# Changing a nanobody against an XRE-family transcriptional regulator

The target is a Neobacillus transcriptional regulator with an XRE-family helix-turn-helix domain.

Target sequence: MTEAKKDTYIGTGLRRLRKERGWTQEELAGKSKLEPRTIQKLESNENTPTLNTICSLAESFEMEHWEFLKNIKDEMVYRYAEKKHPKS

Starting nanobody, numbered sequentially rather than by an antibody scheme: QVQLQESGGGLVQAGESLRLSCAASGGTLSDYIMGWFRQAPGKEREFVASILWSGGSTYAMDFVKGRFTISRDNSKNTLYLQMNSLKPEDTAVYYCAAVGISDTSDSKNPFSYWGQGTQVTVSS

Predicted structure:
Amino acid sequence: MTEAKKDTYIGTGLRRLRKERGWTQEELAGKSKLEPRTIQKLESNENTPTLNTICSLAESFEMEHWEFLKNIKDEMVYRYAEKKHPKS
Amino acid sequence: QVQLQESGGGLVQAGESLRLSCAASGGTLSDYIMGWFRQAPGKEREFVASILWSGGSTYAMDFVKGRFTISRDNSKNTLYLQMNSLKPEDTAVYYCAAVGISDTSDSKNPFSYWGQGTQVTVSS
């Protein structure tokens, strides 16, 4: 069993794509049917996206989800989270 | 800190062309998206076009597609908007704007830095 889990964040690429369209975070939230706070947390790399969230975002940019991910792949941030065992 | 200065506005007849320039200073632009917005009298400011500075990829709104071209000159740190086939409804103050690609501030404005604007007036 792996003790490390790679969390994948899309915030950098998402923010770039939104800015390229001249959208505010509130406009993207409306187009993607997500809450503005959700967009804020995604763009700041505080939350990882679910697959449903990725699909909703991609639709707002008129992309298939795999095109969206391909577009942002070099801007993804990866963090490893390890379970801490009680010291004994 | 990026500072932006527009020029090239003026009065033209419908059907004519005009090129706007925006000189950028105060930093490296390679990590920026540059863009043009416009605001007509009594209307909200609206996005026109953008360019990803380092790669040069562009995006433009449908209402200007085929007529306006955004471009940049790296050696002069200058953004351009070539406006062809101008119509009276293109009359507005045009603003140059910039935002850092990695800017993490939460903003209700799409761009962080703005020029003073340049007036374009198209008479019929």
């Amino acid at each position: 069993m792996t003790e490390a889990k790679k969390d994948t964040y899309i915030g950098t690429g998402l923010r770039r794509l939104r800015k390229e369209r001249g959208w505010t975070q509130e406009e993207l939230a409306g187009k993607s049917k997500l809450e503005p706070r959700t967009i804020q947390k995604l763009e700041s790399n505080e939350n990882t996206p679910t697959l449903n969230t990725i699909c909703s975002l991609a639709e707002s940019f008129e992309m298939e989800h795999w095109e969206f991910l391909k577009n942002i792949k070099d801007e993804m941030v990866y963090r490893y989270a390890e379970k801490k065992h009680p010291k004994s | 800190q990026v500072q932006l200065q527009e020029s090239g506005g003026g009065l033209v007849q419908a059907g004519e062309s005009l090129r706007l320039s925006c000189a950028a200073s105060g930093g490296t632009l390679s990590d920026y998206i540059m863009g043009w917005f416009r605001q007509a009298p009594g209307k909200e400011r609206e996005f026109v076009a953008s360019i990803l500075w380092s790669g040069g990829s562009t995006y433009a709104m449908d209402f200007v597609k085929g007529r306006f071209t955004i471009s940049r000159d790296n050696s002069k740190n200058t953004l351009y908007l070539q406006m062809n086939s101008l119509k009276p409804e293109d009359t507005a103050v045009y603003y140059c704007a910039a935002v850092g690609i990695s800017d993490t501030s939460d903003s209700k404005n799409p761009f962080s830095y703005w020029g003073q604007g340049t007036q374009v007036t198209v008479s019929s």

All structures and effects on binding here are computed, not measured.

## CDR3 and the target's Lys19 to Gln25

The starting nanobody is our first template, the design that each mutant is built from and compared with. We change Phe111→Tyr in CDR3, where the phenyl ring only grazes the target's Lys19 and Gly22.

The mutant is predicted to bind better and becomes the template. Tyr111 hydrogen-bonds to the backbone of target Lys19, and the binder's Asp106 gains a salt bridge with target Arg18. The added hydroxyl probably lets the ring reach a polar partner with little change in shape.

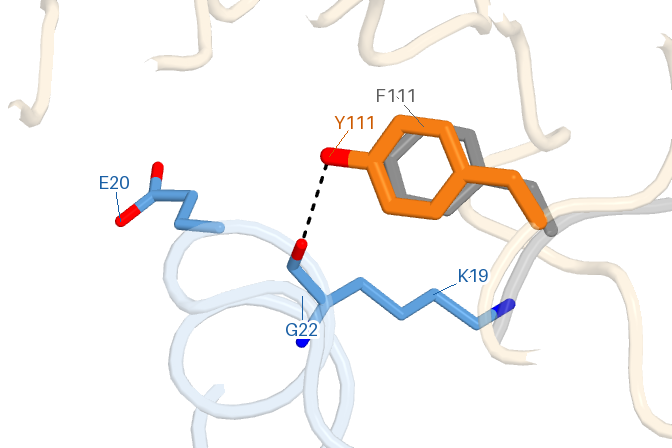
Phe111→Tyr beside target Lys19, Glu20 and Gly22, with the old side chain gray, the new one orange and target residues blue. Dashes in these pictures mark polar contacts in a single prediction; only those that persist from model to model count as bonds in the text.

Next come Lys108→Ala and Pro110→Leu, both in CDR3. Lys108 brushes the target's Thr24, while Pro110 rests against its Gly22 and Thr24.

This pair ranks far worse, and the model cannot place the nanobody with confidence. Proline restricts the backbone and makes a compact contact, so leucine may loosen or crowd the loop, although the two changes are not separated here.

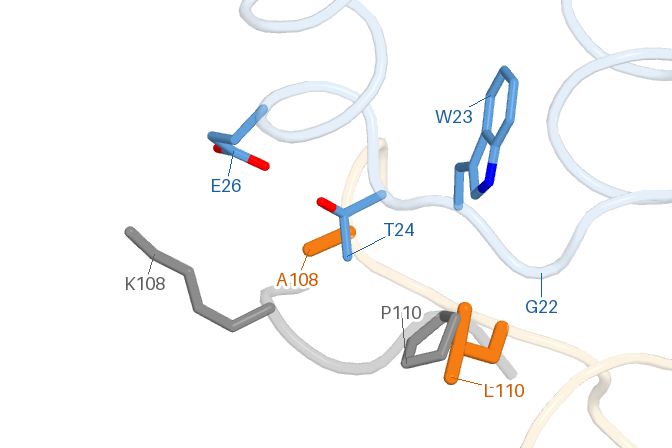
Pro110→Leu and Lys108→Ala near target Gly22, Trp23, Thr24 and Glu26.

Another mutant combines Leu52→Gly in CDR2 with Asp103→Glu, Asp106→Trp and Pro110→Arg in CDR3. Leu52 lightly touches target Arg16 and Glu20, Asp103 makes a backbone hydrogen bond to Lys19, and Pro110 lies on Gly22 and Thr24. Asp106, though close to the target's like-charged Glu43, pairs with Arg18 and both hydrogen-bonds to and leans on Gln25.

Predicted binding is much worse, with no reliable complex to inspect. Tryptophan cannot keep the salt bridge, and arginine brings positive charge toward an already basic helix. Either could contribute.

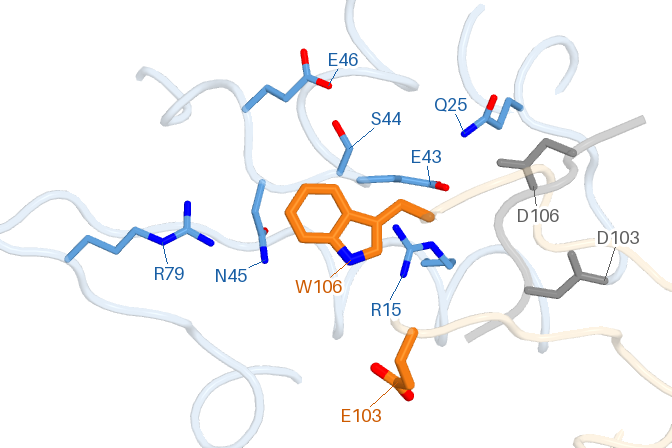
Asp106→Trp and Asp103→Glu laid onto the template's pose, near target Arg15, Gln25 and Glu43.

## The CDR loops along the target's Arg15 to Arg21

Now take Tyr59→His in CDR2, with Val99→Ile, Thr104→Arg and Asp106→Tyr in CDR3. On the target, Tyr59 lies against Arg21, Val99 against Lys19, and Thr104 just reaches Arg15. Asp106 holds Arg18 and Gln25.

The set is expected to hurt badly, leaving the binding mode uncertain. Removing an acid and adding a base plausibly suits this run of arginines and lysine poorly.

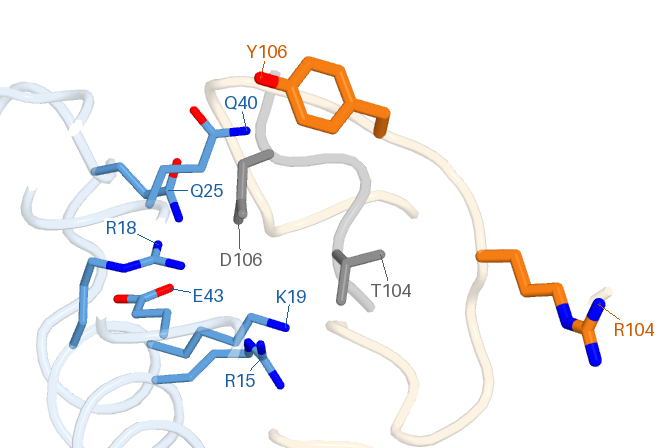
Asp106→Tyr and Thr104→Arg laid onto the template's pose, near target Arg15, Arg18, Lys19 and Gln25.

Ile33→His, Ser57→Ile, Pro110→His and Tyr111→Val span all three loops. Ile33 in CDR1 covers target Lys19 and Glu20, and Ser57 in CDR2 skims Glu20. In CDR3, Pro110 meets Gly22 and Thr24, and Tyr111 bonds to the Lys19 backbone.

The mutant ranks far below the template and has no dependable placement. Valine cannot supply the tyrosine's hydrogen bond, but the histidines also replace nonpolar contacts, so the cause may be shared.

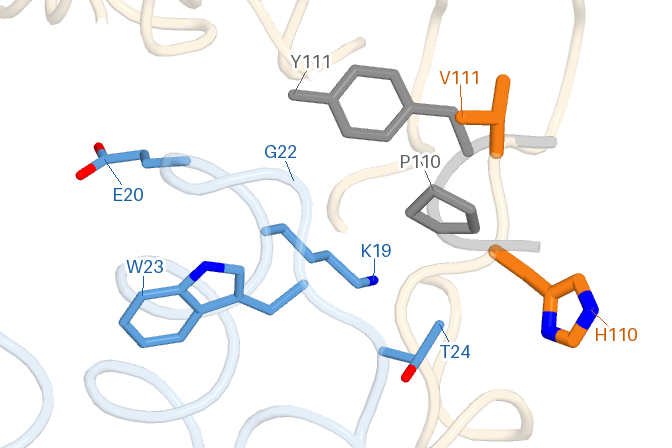
Pro110→His and Tyr111→Val laid onto the template's pose, near target Lys19, Gly22 and Thr24.

Consider Tyr59→Glu together with the CDR3 changes Ile101→Tyr, Ser102→Ala and Thr104→Ser. Tyr59 rests on target Arg21, and Ile101 makes a backbone hydrogen bond to target Lys19. Ser102 and Thr104 sit at the fringe of the target's Arg15, with Ser102 also near Lys19.

Again the prediction is for much worse binding, without a trustworthy structure. Glutamate might pair with Arg21, but it lacks the flat ring that can support an arginine side chain. That is one possible cause, and the result does not condemn each change individually.

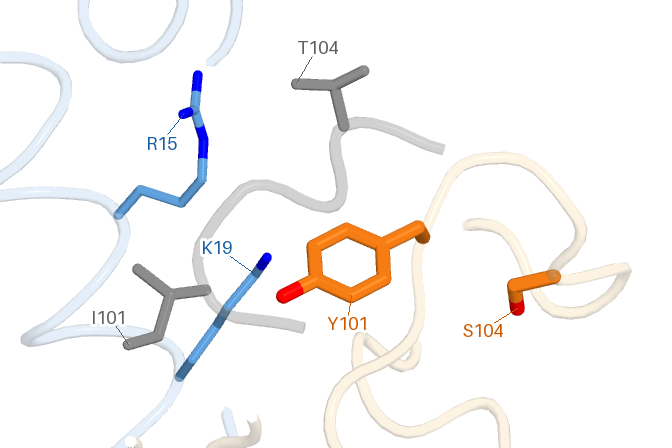
Ile101→Tyr and Thr104→Ser laid onto the template's pose, near target Arg15 and Lys19.

Ser50→Ala in CDR2 is tried with Ser102→Ala, Asp106→Tyr and Tyr111→Gly. Ser50 nestles against target Glu20 and hydrogen-bonds to its backbone, while Ser102 grazes Arg15 and Lys19. Asp106 engages Arg18 and Gln25, and Tyr111 the backbone of Lys19.

The ranking is far worse, and no convincing complex emerges. The hydroxyls at 50 and 111 and the charge at 106 disappear together, which probably removes too much polar anchoring.

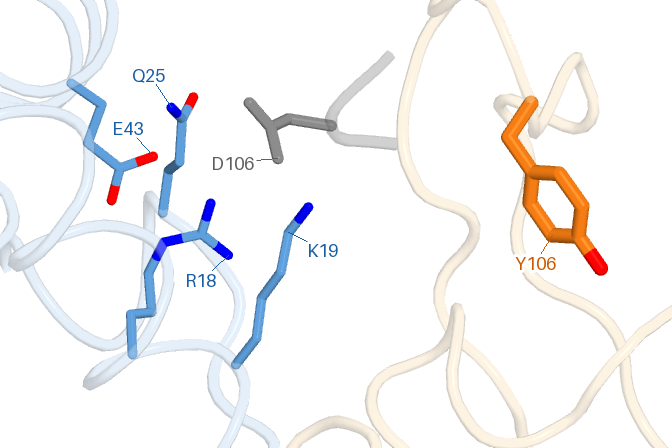
Asp106→Tyr laid onto the template's pose, near target Arg18, Lys19, Gln25 and Glu43.

The next mutant carries Ile33→Arg, Ser50→Asn, Ile101→Phe and Asp106→Gln. Ile33, Ser50 and Ile101 gather around the target's Lys19 and Glu20, and Asp106 makes its salt bridge to Arg18.

These changes are expected to hurt greatly, and the model settles on no firm arrangement. Glutamine can hydrogen-bond but has no charge to offer Arg18. The larger side chains at 33 and 50 may also crowd the helix.

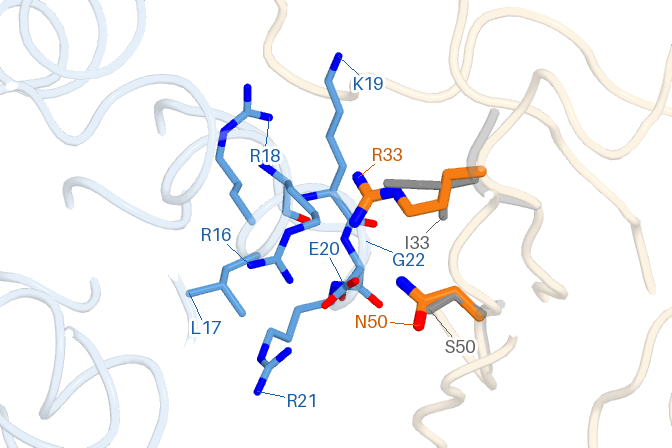
Ile33→Arg and Ser50→Asn laid onto the template's pose, near target Arg16, Lys19, Glu20 and Arg21.

Tyr59→Leu, Val99→Ile, Lys108→Phe and Pro110→Tyr follow. The old residues contact, in that order, the target's Arg21, Lys19, Thr24 (faintly), and Gly22 with Thr24.

This mutant also ranks far worse, with its position on the target unresolved. Greasy side chains help only where they fit, and a tyrosine at 110 may be too large for the target's loop, though it is just one suspect. The Phe111→Tyr design remains the template.

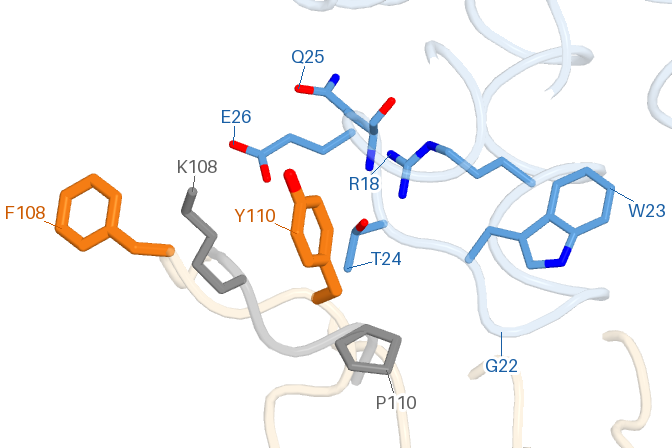
Pro110→Tyr and Lys108→Phe laid onto the template's pose, near target Gly22, Trp23, Thr24 and Glu26.

## The edges of CDR2 and CDR3

Gly55→Arg in CDR2 and Ser105→Tyr in CDR3 alter positions that have no lasting contact with the target.

The pair is predicted to bind better, and both changes enter the template. Arg55 sits near the target's like-charged Arg16, and Tyr105 finds no steady partner, so their own contacts do not explain the gain. Elsewhere, Ile33 now meets target Arg16, Ile101 makes a backbone hydrogen bond to Arg15, and Tyr111 lies against Lys19. The nanobody may be seated slightly differently.

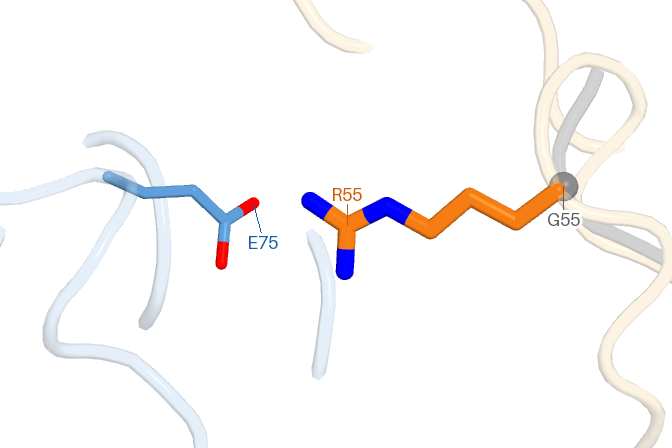
Gly55→Arg near target Glu75.

Ser112→Asp is a single change at the end of CDR3, where the serine has no consistent target contact.

The ranking is essentially unchanged, so the template stays. Asp112 is also out of contact, and its charge is probably too distant to matter much.

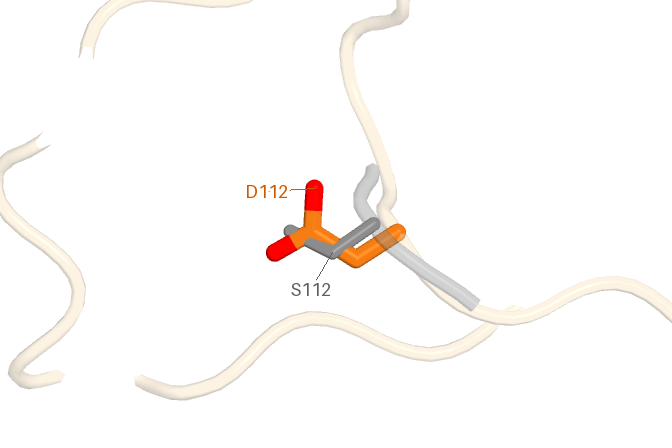
Ser112→Asp, with no target residue close enough to be drawn.

We then combine Gly100→Asn, Ile101→Tyr, Lys108→Ala and Ser112→Asp, all in CDR3. Gly100 and Ile101 make backbone hydrogen bonds to target Lys19 and Arg15, respectively. Lys108 brushes target Thr24, and Ser112 stays clear of the interface.

This mutant is predicted to bind far better, and all four changes pass into the template. Tyr101 keeps the backbone bond to Arg15, lies against target Thr12, Arg16 and Glu75, and hydrogen-bonds to Glu75 and Arg79. Asn100 only grazes Arg15, while Ala108 and Asp112 add no contacts. The binder's Asp103 moves its backbone bond from Lys19 to Arg15, where Tyr105 now makes a backbone bond too and Asp106 comes to rest.

Tyr101 is the likeliest contributor, since its ring and hydroxyl span two helical stretches of the target, but it is not tested alone. The same change appeared earlier in a mutant that ranked far worse, so its companions and the template evidently matter.

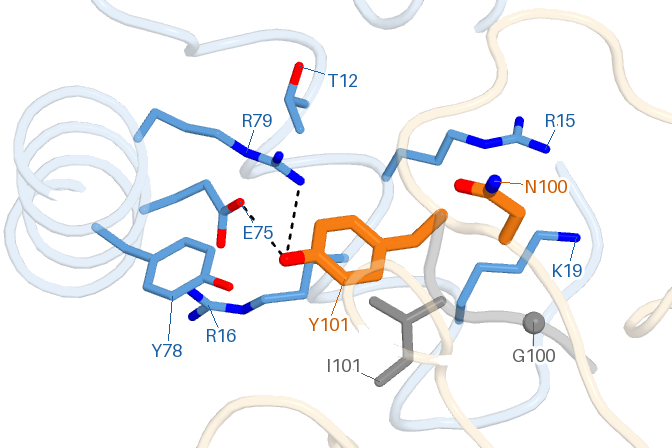
Ile101→Tyr and Gly100→Asn among target Thr12, Arg15, Arg16, Glu75 and Arg79.

## Contacts at the target's Lys19, Glu75 and Arg79

Tyr111→Gln replaces a residue that both leans on target Lys19 and hydrogen-bonds to its backbone.

On its own, this change is expected to hurt severely, and the complex can no longer be modelled with confidence. Glutamine can donate a hydrogen bond, but it is shorter and more flexible. The site seems to need the tyrosine's ring and reach as well as its polarity.

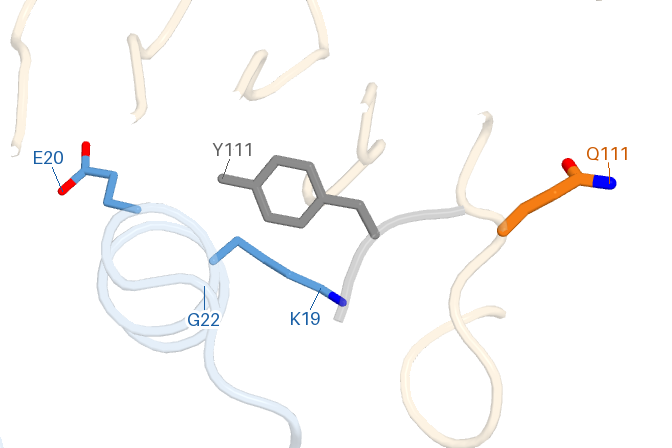
Tyr111→Gln laid onto the template's pose, near target Lys19, Glu20 and Gly22.

Arg55→Gly restores the original CDR2 residue, alongside Asn109→Thr in CDR3. In the current template, Arg55 is still near target Arg16, but it forms a salt bridge with Glu75 and rests on Tyr78. Asn109 lightly touches target Lys19 and Thr24.

The mutant ranks much worse. Gly55 has no stable contact, whereas Thr109 keeps the asparagine's light ones. Losing the arginine is therefore the more likely cause, suggesting that its contacts outweigh any repulsion from Arg16.

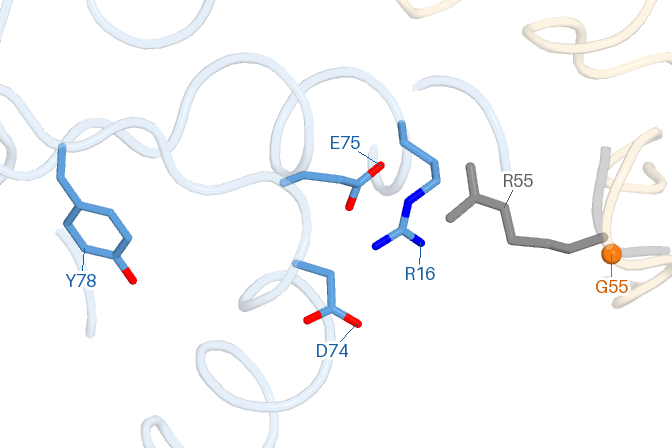
Arg55→Gly near target Arg16, Asp74, Glu75 and Tyr78.

Tyr101→Asn, Ser102→Lys, Tyr105→Arg and Ala108→Trp all fall in CDR3. Tyr101 links the target's Thr12, Arg15 and Arg16 with Glu75 and Arg79, and Tyr105 has a backbone bond to Arg15. Ser102 skims target Thr12 and Arg79, and Ala108 skims Thr24.

Far worse binding is predicted. Asn101 retains Arg15 and Arg16 but loses Thr12, Glu75 and Arg79. Arg105 has no steady contact, and Lys102 and Trp108 make only glancing ones. The binder's Asp103 and Asp106 let go of Arg15, giving up a backbone bond and a salt bridge, while Asn100 and Asp103 form backbone bonds to Lys19. The shorter residue at 101 and the added positive charge near Arg15 may both be responsible.

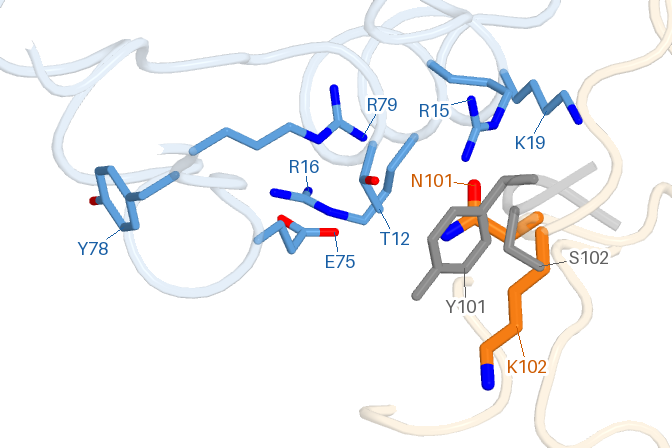
Tyr101→Asn and Ser102→Lys among target Thr12, Arg15, Arg16, Glu75 and Arg79.

Asp31→Val in CDR1 is paired with Pro110→His. Asp31 forms a salt bridge with target Arg79. Pro110 sits on target Gly22 and Thr24, and in this template also makes a backbone hydrogen bond to Lys19.

The pair ranks far worse and yields no credible placement. Valine cannot pair with Arg79, and histidine may disturb the proline's close fit, so either or both could matter.

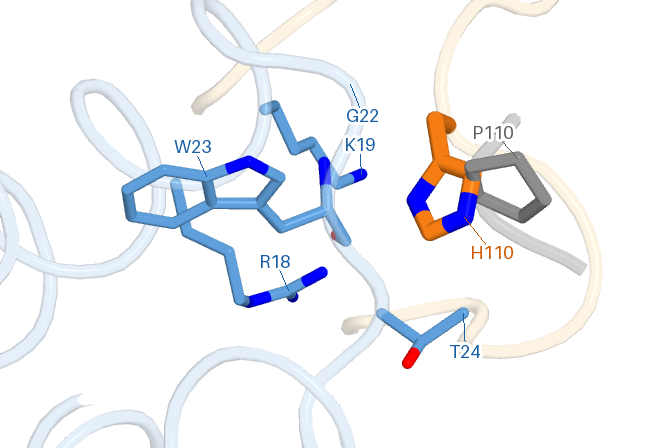
Pro110→His near target Lys19, Gly22, Trp23 and Thr24.

Leu52→Val accompanies Asp103→Phe, Tyr105→Val and Tyr111→His. Leu52 presses on target Arg16, Asp103 and Tyr105 make backbone bonds to Arg15, and Tyr111 holds Lys19.

The combination is expected to hurt heavily, with the complex again uncertain. Histidine lacks the tyrosine's reach, which fits the glutamine result at 111. The other changes may also reduce packing or reshape CDR3.

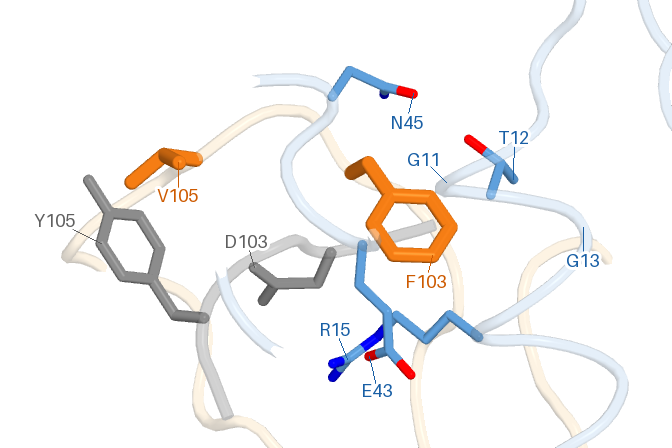
Asp103→Phe and Tyr105→Val laid onto the template's pose, near target Thr12, Arg15 and Glu43.

## What this target wants

The best design is the standing template, carrying Gly55→Arg, Gly100→Asn, Ile101→Tyr, Ser105→Tyr, Lys108→Ala, Phe111→Tyr and Ser112→Asp. Its interface is modelled with confidence, and it is predicted to bind far better than the starting nanobody.

Final sequence: QVQLQESGGGLVQAGESLRLSCAASGGTLSDYIMGWFRQAPGKEREFVASILWSRGSTYAMDFVKGRFTISRDNSKNTLYLQMNSLKPEDTAVYYCAAVNYSDTYDSANPYDYWGQGTQVTVSS

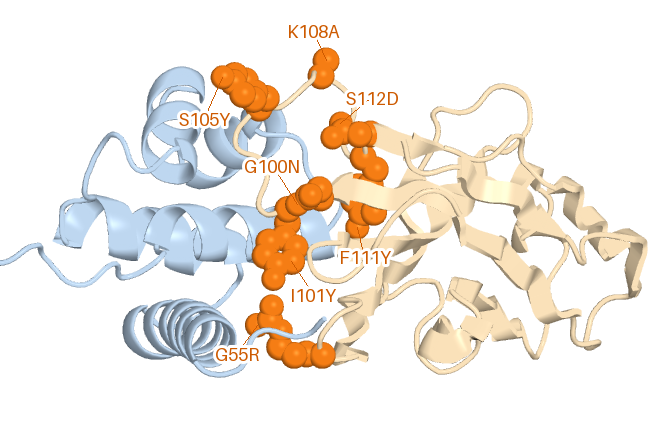
The whole final complex, with the target pale blue, the binder pale orange and side chains that differ from the start as orange spheres.

The predictions favor a binder that grips the target's Arg15 to Arg21 helix and reaches across to Glu75, Tyr78 and Arg79. The firmest evidence is for tyrosine at binder position 111, with its ring on target Lys19 and its hydroxyl within reach of the backbone. Tyrosine at 101 and arginine at 55 appear to extend the interface to the second site, although neither is tested alone.

The favored design also offers acids to the target's bases: Asp106 to Arg15, Arg18 and Lys19, and Asp31 to Arg79. The binder's Ile33, Leu52 and Val99 supply nonpolar packing along the helix, its Phe47 and Tyr59 put rings against target Arg21, and its small Ser50 bonds to the backbone of target Glu20. Pro110 fits the target's loop at Gly22 and Thr24, while the CDR3 backbone at 101, 103 and 105 holds target Arg15.

The predictions argue against replacing Tyr111, putting a larger residue at 110, removing the charge at 106 or adding positive charge beside target Arg15. Apart from Tyr111, these warnings rest on mutants with several changes, so they point to risks rather than isolated causes.